The target is an archaeal universal stress protein, with the sequence: MYKRILIATDGSEKSKAAAKEGMELAKALGAQVIALNVVNEVVIASAVRQLGSDRKDVEARLKAAGEKAVEELKSMGASAGVNIDTVVRIGAPATAIIDTAGAEKADLIVVGSHGESGATKLLIGSVAQKVLYWATIPVLVVR

Our starting design is an 86-residue minibinder: NIEEAIFKIAKLLVEISSSTKSDKTQSDIGELIALLGDVAEDPDNALEYIEMMKEKAAELPPVDAKKLGKLLDALEEAVKEAKKNQ

This is the structural model for those sequences.
């Protein structure tokens, strides 16, 4: 059925819960997993403007946080017997998720919804909505 | 204003990420980066994202939590002010 599953994480507890669901599915199917973090390029641009620093230096610093997020998923996968390859990208999150799914030949994308807040207004976050709208392969949104 | 508040938060996140030895803090910074991007790209729901940021900020070491909390309060007030003018 599914053979290569892309799991997108932003490091949040909700995205980790989504990742756990995706790993259980991958284990049941014997699928490979690609864990992706996207560092939002708007945040990089904002930091560059405020710091006046070289963009490449800011990119490297913020990628370190993304690398920790996907390394955590890789460790969780290893404990569950799931082999996870990790990828960190810079860009617009939904676009980067779609593009990476294509490049990695994923046949399923797993994303978390943005979690419940005190306001409880959001059912599905803007990234997940855009991924659902643009994706040409199945998407699993874990609530 | 909202843009200036976002810039200050992004700067602080870079500073914390560059100085921390804690894997948990590094992961929390990754989540905060994503939420700040959501504020910038989905302003209609910014208050919900800011609330989530405040909850995550409270998990940072005390000095960083206090600095970020003040900046998040400022961002929240800027968003509320902008919504009054719509």
């Amino acid at each position: 059925m599914y053979k290569r599953i892309l799991i997108a994480t932003d490091g949040s507890e909700k995205s980790k819960a989504a990742a756990k669901e995706g790993m259980e599915l991958a284990k049941a199917l014997g699928a490979q997993v690609i864990a992706l973090n996207v560092v939002n390029e708007v945040v990089i641009a904002s930091a560059v403007r405020q710091l006046g620093s070289d963009r490449k230096d800011v990119e490297a610093r913020l990628k370190a946080a993304g690398e920790k997020a996907v390394e955590e998923l890789k460790s969780m996968g290893a404990s569950a017997g799931v082999n996870i390859d990790t990828v960190v990208r810079i860009g617009a999150p939904a676009t980067a998720i779609i593009d990476t799914a294509g490049a990695e030949k994923a046949d399923l994308i797993v994303v978390g919804s943005h979690g419940e807040s005190g306001a409880t207004k959001l059912l599905i976050g803007s990234v997940a909505q855009k991924v659902l709208y643009w994706a040409t392969i199945p998407v699993l949104v874990v609530r | 204003n909202i843009e200036e508040a976002i810039f200050k938060i992004a700067k602080l996140l870079v500073e914390i990420s560059s100085s921390t030895k804690s894997d948990k803090t590094q992961s929390d910074i990754g989540e905060l980066i994503a939420l700040l991007g959501d504020v910038a790209e989905d302003p209609d729901n910014a208050l919900e994202y800011i609330e989530m940021m405040k909850e995550k900020a409270a998990e940072l070491p005390p000095v960083d939590a206090k600095k970020l909390g003040k900046l998040l309060d400022a961002l929240e007030e800027a968003v509320k002010e902008a919504k009054k003018n719509q």

Every structure and binding effect here is a computer prediction, and none has been measured.

We begin with I6M+E48L, which likely disfavors complex formation, and strongly, compared with the starting design. Before the change, binder I6 in helix 1 only grazes target S46, and binder E48 in helix 3 has no steady partner. Afterward, the binder cannot be placed on the target with confidence. Such thin contacts don't explain the loss, and we can't tell which mutation is responsible. The starting design remains the parent, the best design so far, on which each step builds.

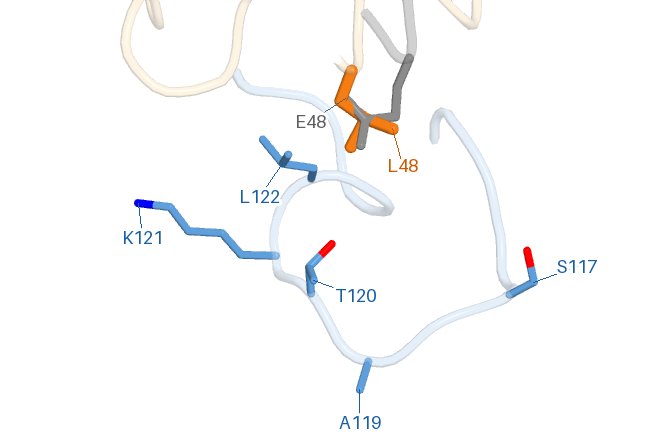
Binder mutation E48L near target K121 and L122, with the old side chain gray, the new one orange and the target's residues blue. Only one of the repeated predictions is pictured each time, with dashes for its possible hydrogen bonds; the description keeps to bonds found in a majority of the models.

The binder bearing V14E is predicted to stick to the target far worse than the parent. In the parent, this helix 1 valine nestles against target L51, R61 and L62, while the variant has no reliable bound arrangement. Glutamate could in principle pair with the arginine, but the cost of burying a charge beside leucines probably outweighs that.

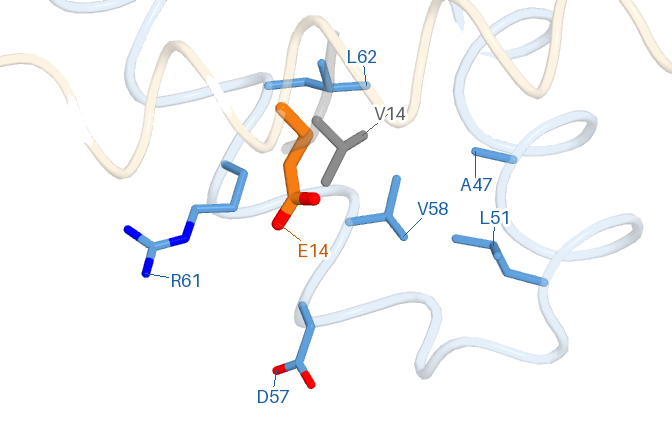
Binder mutation V14E among target A47, L51, V58, R61 and L62.

If you make Q26W+G30Y in this binder, predicted binding goes down. Both positions are in helix 2, where Q26 rests against target K68 and G30 brushes target D10 and A65. With the aromatic rings in place, the binder's position becomes uncertain. They may crowd a close approach between the proteins, though we can't separate their effects.

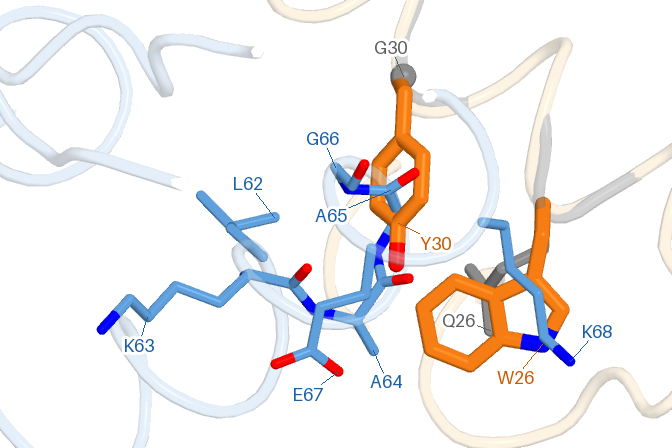
Binder mutations Q26W+G30Y, overlaid on the parent's pose, with target L62 through K68.

The next step, K56M, likely disfavors complex formation by a wide margin. Binder K56 sits in helix 3 with no lasting target contact, and the methionine variant gives no dependable complex to inspect. The mutation removes a positive charge, but the contacts offer no explanation for the result.

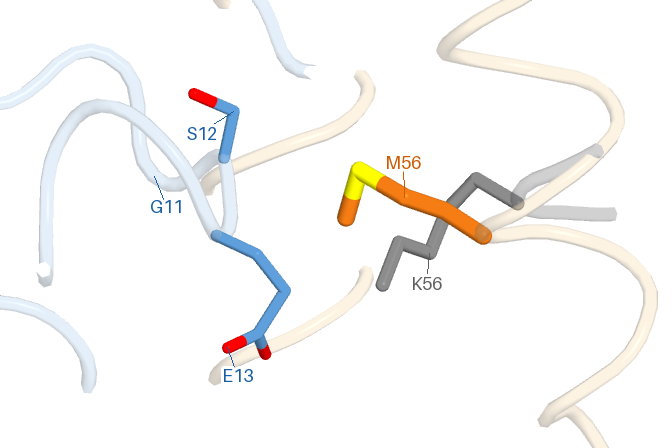
Binder mutation K56M with target G11, S12 and E13.

With D23Y, the binder is expected to stick far worse than the parent. Binder D23, in helix 2, lies against target K68 and forms a salt bridge with it. Tyrosine cannot supply that negative charge, and the variant finds no clear placement. Losing the charge pair is a plausible cause, as is the added bulk.

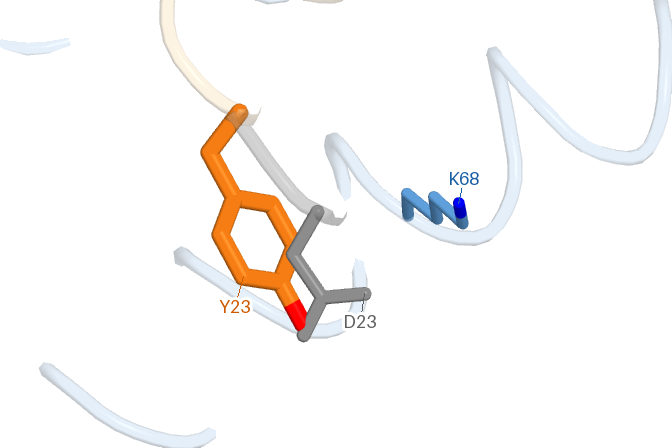
Binder mutation D23Y beside target K68.

Make G37E+E48D, and computed binding drops sharply. Binder G37, in helix 2, lightly touches target N40 and V43, while binder E48 has no regular contact. We can't trust any contacts for the variant. A long, charged side chain may fit poorly at position 37, but the change at 48 could also contribute.

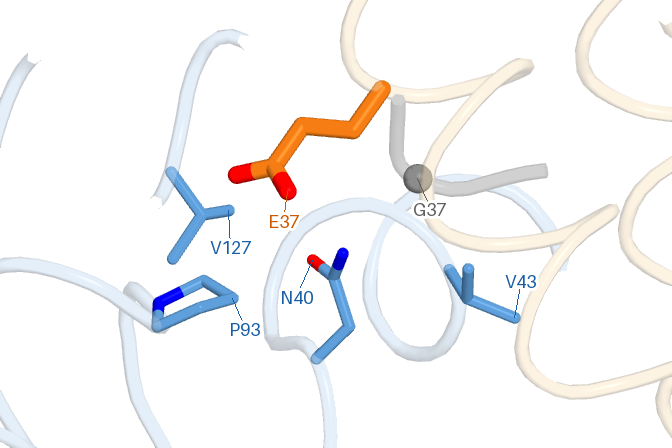
Binder mutation G37E with target N40, V43, P93 and V127.

D38T+E48Q likely leaves complex formation about where it was. In binder helix 2, D38 skims target S126 and V127, and threonine does much the same while also brushing target N40. Binder Q48 now leans on target K121 and L122, where glutamate had no steady partner. So a new contact need not bring a predicted gain, and we keep the parent.

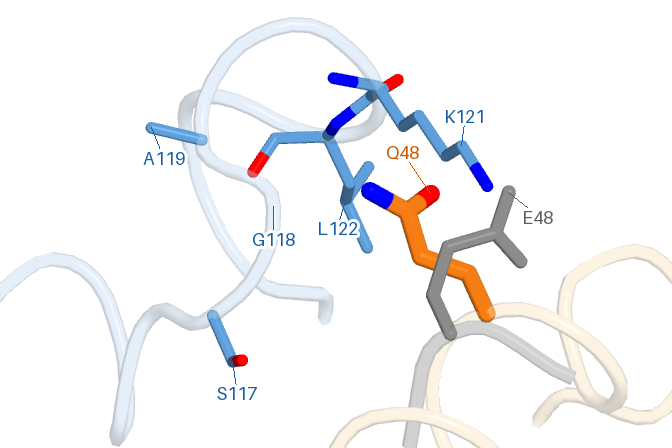
Binder mutation E48Q with target S117, G118, A119, K121 and L122.

The binder carrying G30D+D42S is modelled as sticking far worse than the parent. Originally, binder G30 just reaches target D10 and A65, and binder D42, in the loop after helix 2, rests on target S126. The variant has no well-defined seat. An aspartate at 30 might be repelled by target D10, although this step doesn't isolate it.

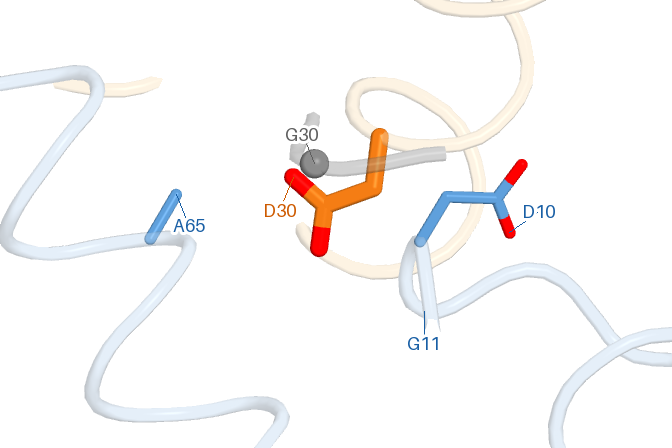
Binder mutation G30D with target D10, G11 and A65.

If you introduce E31F+L36R, predicted binding falls a long way. In the parent's helix 2, E31 lies against target S12 and makes a backbone-to-backbone hydrogen bond with target D10, while L36 meets target V43. Where the variant sits is unclear. Either mismatch could matter: a large nonpolar ring beside a polar loop, or a charge against a valine.

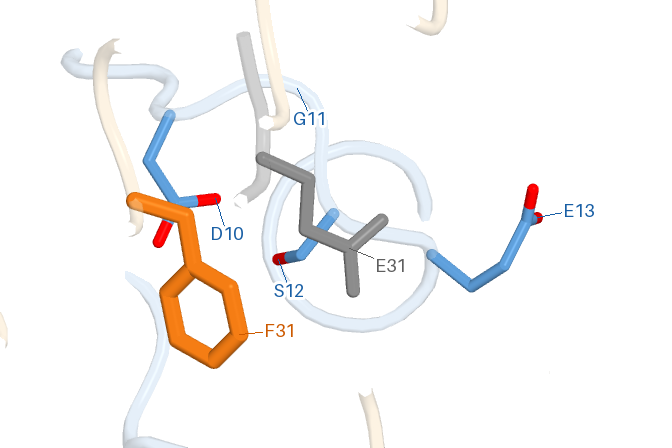
Binder mutation E31F, overlaid on the parent's pose, with target D10 through E13.

G30K on its own likely disfavors complex formation heavily. The binder glycine's light contact with target D10 and A65 gives way to a complex too uncertain to read. Every variant that replaces G30 fares worse, whether the new side chain is aromatic, acidic or basic. Only lysine is tested alone, but the pattern suggests there is little room here. Our parent is still the starting design.

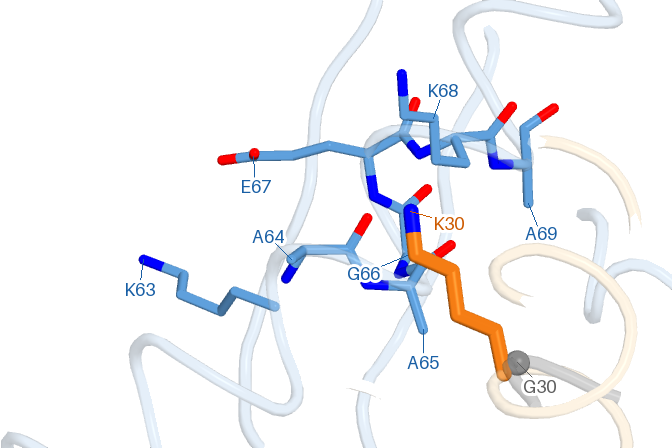
Binder mutation G30K, overlaid on the parent's pose, with target K63 through A69.

The binder bearing F7D is predicted to stick better than the parent. In helix 1, the phenylalanine lies across target S46, R49 and Q50. Aspartate stays against S46 and R49, adding a hydrogen bond to the serine and a salt bridge to the arginine. This polar patch seems to prefer a complementary charge to a ring.

Contacts shift elsewhere, too. Binder S27 and D38 gain hydrogen bonds to the backbone of target E13 and S126, respectively, and binder L35 meets target H114. Meanwhile, binder V14 leaves target L51, and binder S17 and S18 lose their hydrogen bonds to target R61. The gain may therefore partly reflect a resettling of the whole binder. We carry F7D forward.

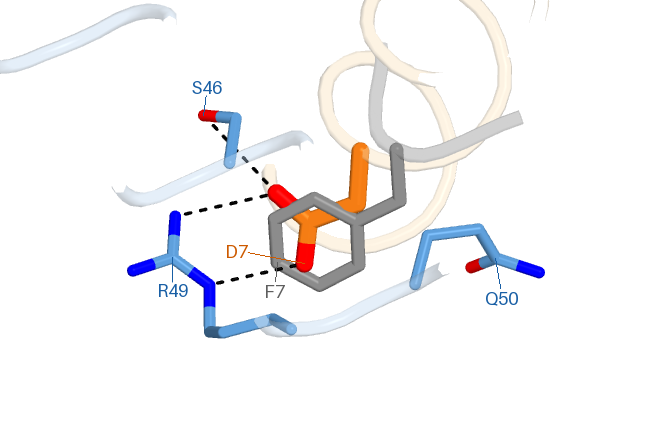
Binder mutation F7D with target S46, R49 and Q50.

If you make E3T in this new parent, predicted binding essentially stays put. Binder E3, in helix 1, forms a salt bridge with target R49, which threonine hardly reaches. That bridge appears dispensable, perhaps because binder D7 already pairs with the same arginine. We stay with E3.

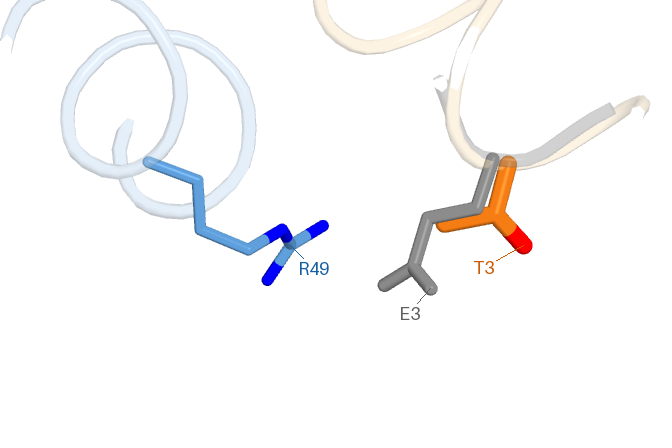
Binder mutation E3T beside target R49.

E55D likely leaves complex formation more or less unaffected. Binder E55, in helix 3, only grazes target S117 and G118, and the shorter aspartate makes no steady contact at all. With the charge preserved and so little contact to lose, a neutral result is reasonable. The parent is unchanged.

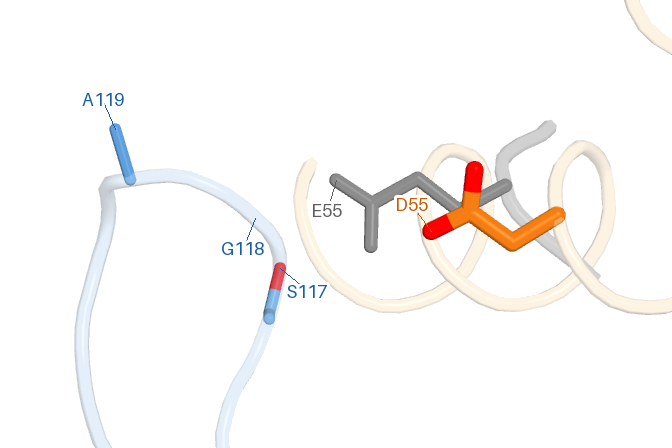
Binder mutation E55D with target S117, G118 and A119.

With A34S+G37S, the binder is expected to stick far better than the parent. In helix 2, A34 makes only glancing contact with target D10 and H114, as does G37 with target N40 and V43. Now binder S34 sits against target D10 and hydrogen-bonds to it, and binder S37 hydrogen-bonds to target N40. Farther away, binder V14 picks up target V58, and binder S27 adds a hydrogen bond to target E13.

Positions 34 and 37 are about a helical turn apart, so they face the same way. Serine plausibly suits them because it offers a hydroxyl with very little bulk. The credit belongs to the pair, and both join D7 in the parent.

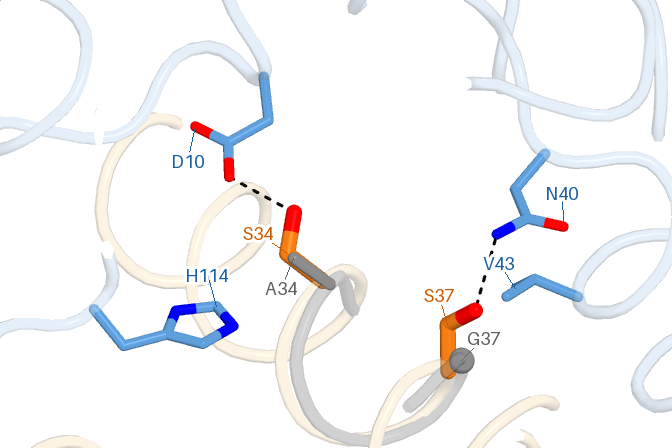
Binder mutations A34S+G37S with target D10, N40, V43 and H114.

Make I6L+E31S, and computed binding goes down steeply. Binder position 6 loses its faint touch on target S46. At binder position 31, glutamate rests against target S12, whereas serine only skims S12 and E13. Binder S27 gains contact with target E13, but binder V14 loses target A47. Looser contact at 31 may matter, though these modest shifts don't fully explain so large a loss, and neither mutation is tested alone.

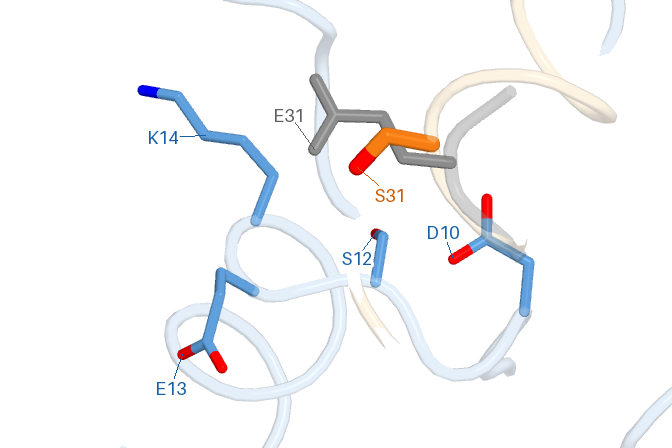
Binder mutation E31S with target D10, S12, E13 and K14.

M52Y likely disfavors complex formation. From binder helix 3, methionine fits against target H114, S117 and L123. Tyrosine keeps H114 and L123 but gives up S117. Binder N45 also loses target L123, and binder S27 loses a hydrogen bond to target E13. A flexible methionine may follow this target loop better than a rigid ring can, and M52 stays.

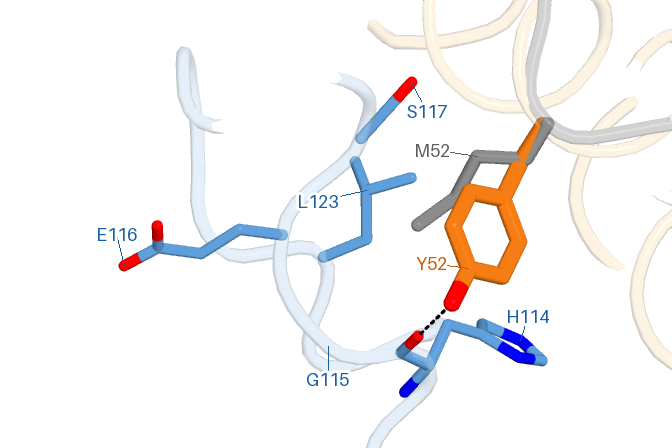
Binder mutation M52Y with target H114 through S117 and L123.

The binder bearing K11G is predicted to stick better than the parent. The helix 1 lysine lies against target Q50 and L51, while glycine only brushes those residues and target A47. Binder D7 loses contact with target Q50, but binder V14 regains target L51. Glycine usually costs a helix some stability, yet here removing a long side chain may let the neighboring nonpolar surfaces settle together. G11 goes into the parent.

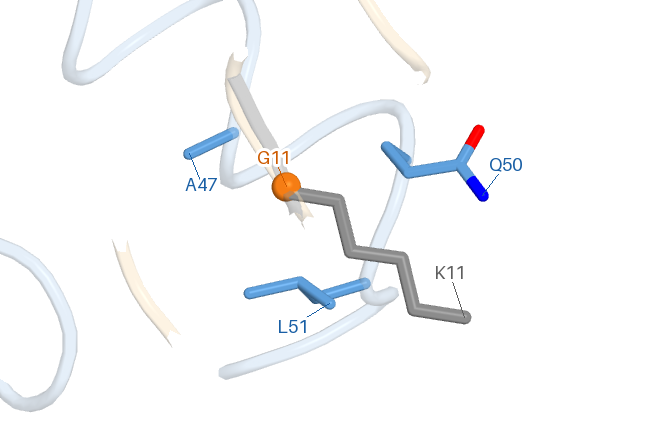
Binder mutation K11G with target A47, Q50 and L51.

If you now make G11Y, predicted binding goes down. Tyrosine turns the glycine's light touch into fuller contact with target Q50 and L51, and the backbone of binder K8 gains a hydrogen bond to target Q50. However, binder V14 loses target A47 and L51, and binder E15 also loses that leucine. As with lysine, a large side chain here seems to make its own contacts at its neighbors' expense. We keep the glycine.

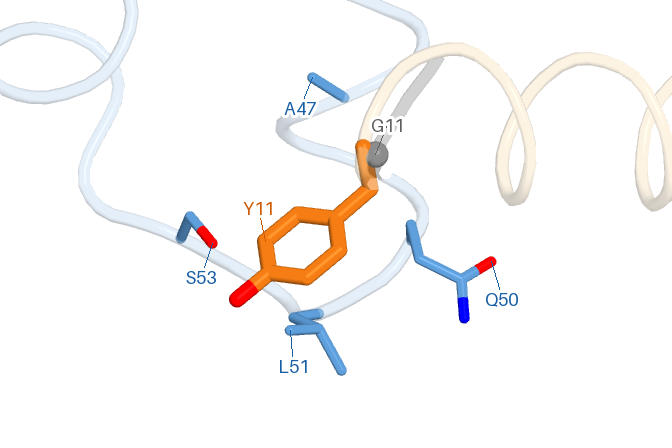
Binder mutation G11Y with target A47, Q50, L51 and S53.

S27D likely disfavors complex formation. Binder S27, in helix 2, hydrogen-bonds to the backbone of target G11 and E13, and to the E13 side chain. Aspartate gives up those bonds, rests against target G11 and forms a salt bridge with target K16, but it also comes close to the like charge of target E72. Binder E48 gains a salt bridge with target K121. The lost hydrogen bonds and the repulsion probably outweigh the new charge pairs, and the serine stays.

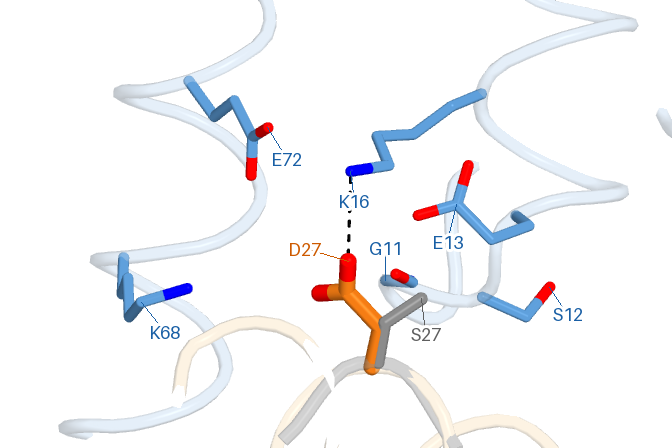
Binder mutation S27D with target G11, E13, K16 and E72.

The best-ranked design of the series carries F7D+K11G+A34S+G37S. It is predicted to bind far better than the starting design, and its interface is modelled with confidence. Its sequence is: NIEEAIDKIAGLLVEISSSTKSDKTQSDIGELISLLSDVAEDPDNALEYIEMMKEKAAELPPVDAKKLGKLLDALEEAVKEAKKNQ

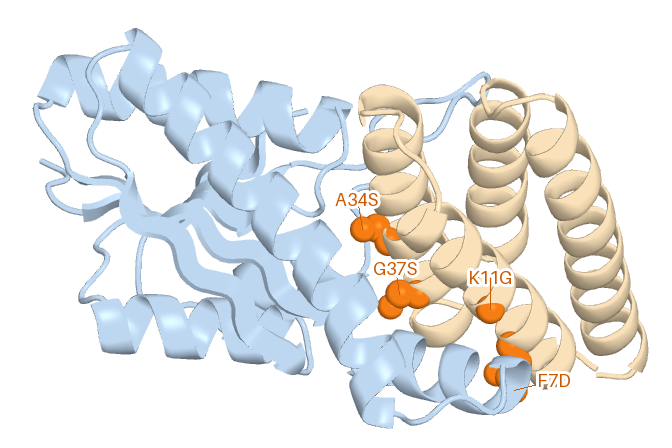
The whole final complex, with the target pale blue, the binder pale orange and the side chains that differ from the start as orange spheres.

So what does this target want from a binder? Along binder helix 1, the predictions favor an aspartate at 7 to pair with target S46 and R49, and glycine over lysine or tyrosine at 11. At 14 they favor a nonpolar valine, which fits among target A47, L51, V58, R61 and L62.

Along binder helix 2, they favor small hydrogen-bonding side chains: serine at 27 for target G11 and E13, and serines at 34 and 37, taken together, for target D10 and N40. In the final model, binder I33 also covers target V43, binder D38 hydrogen-bonds to target H114 and S126, and binder E41 pairs with target K130, though no step isolates their worth. In helix 3, flexible methionine at 52 is preferred to tyrosine against target H114, S117 and L123. Binder positions 3 and 55 tolerate the mutations tried.

The predictions argue against a negative charge at binder position 14 or 27, bulk at 11, and replacing G30. They also support keeping binder D23 and K56, the latter for reasons the contacts don't reveal, and more tentatively E31, which is only changed in combination. Overall, they favor compact side chains where the proteins come close, with polar groups matched to specific partners and nonpolar patches left free to meet.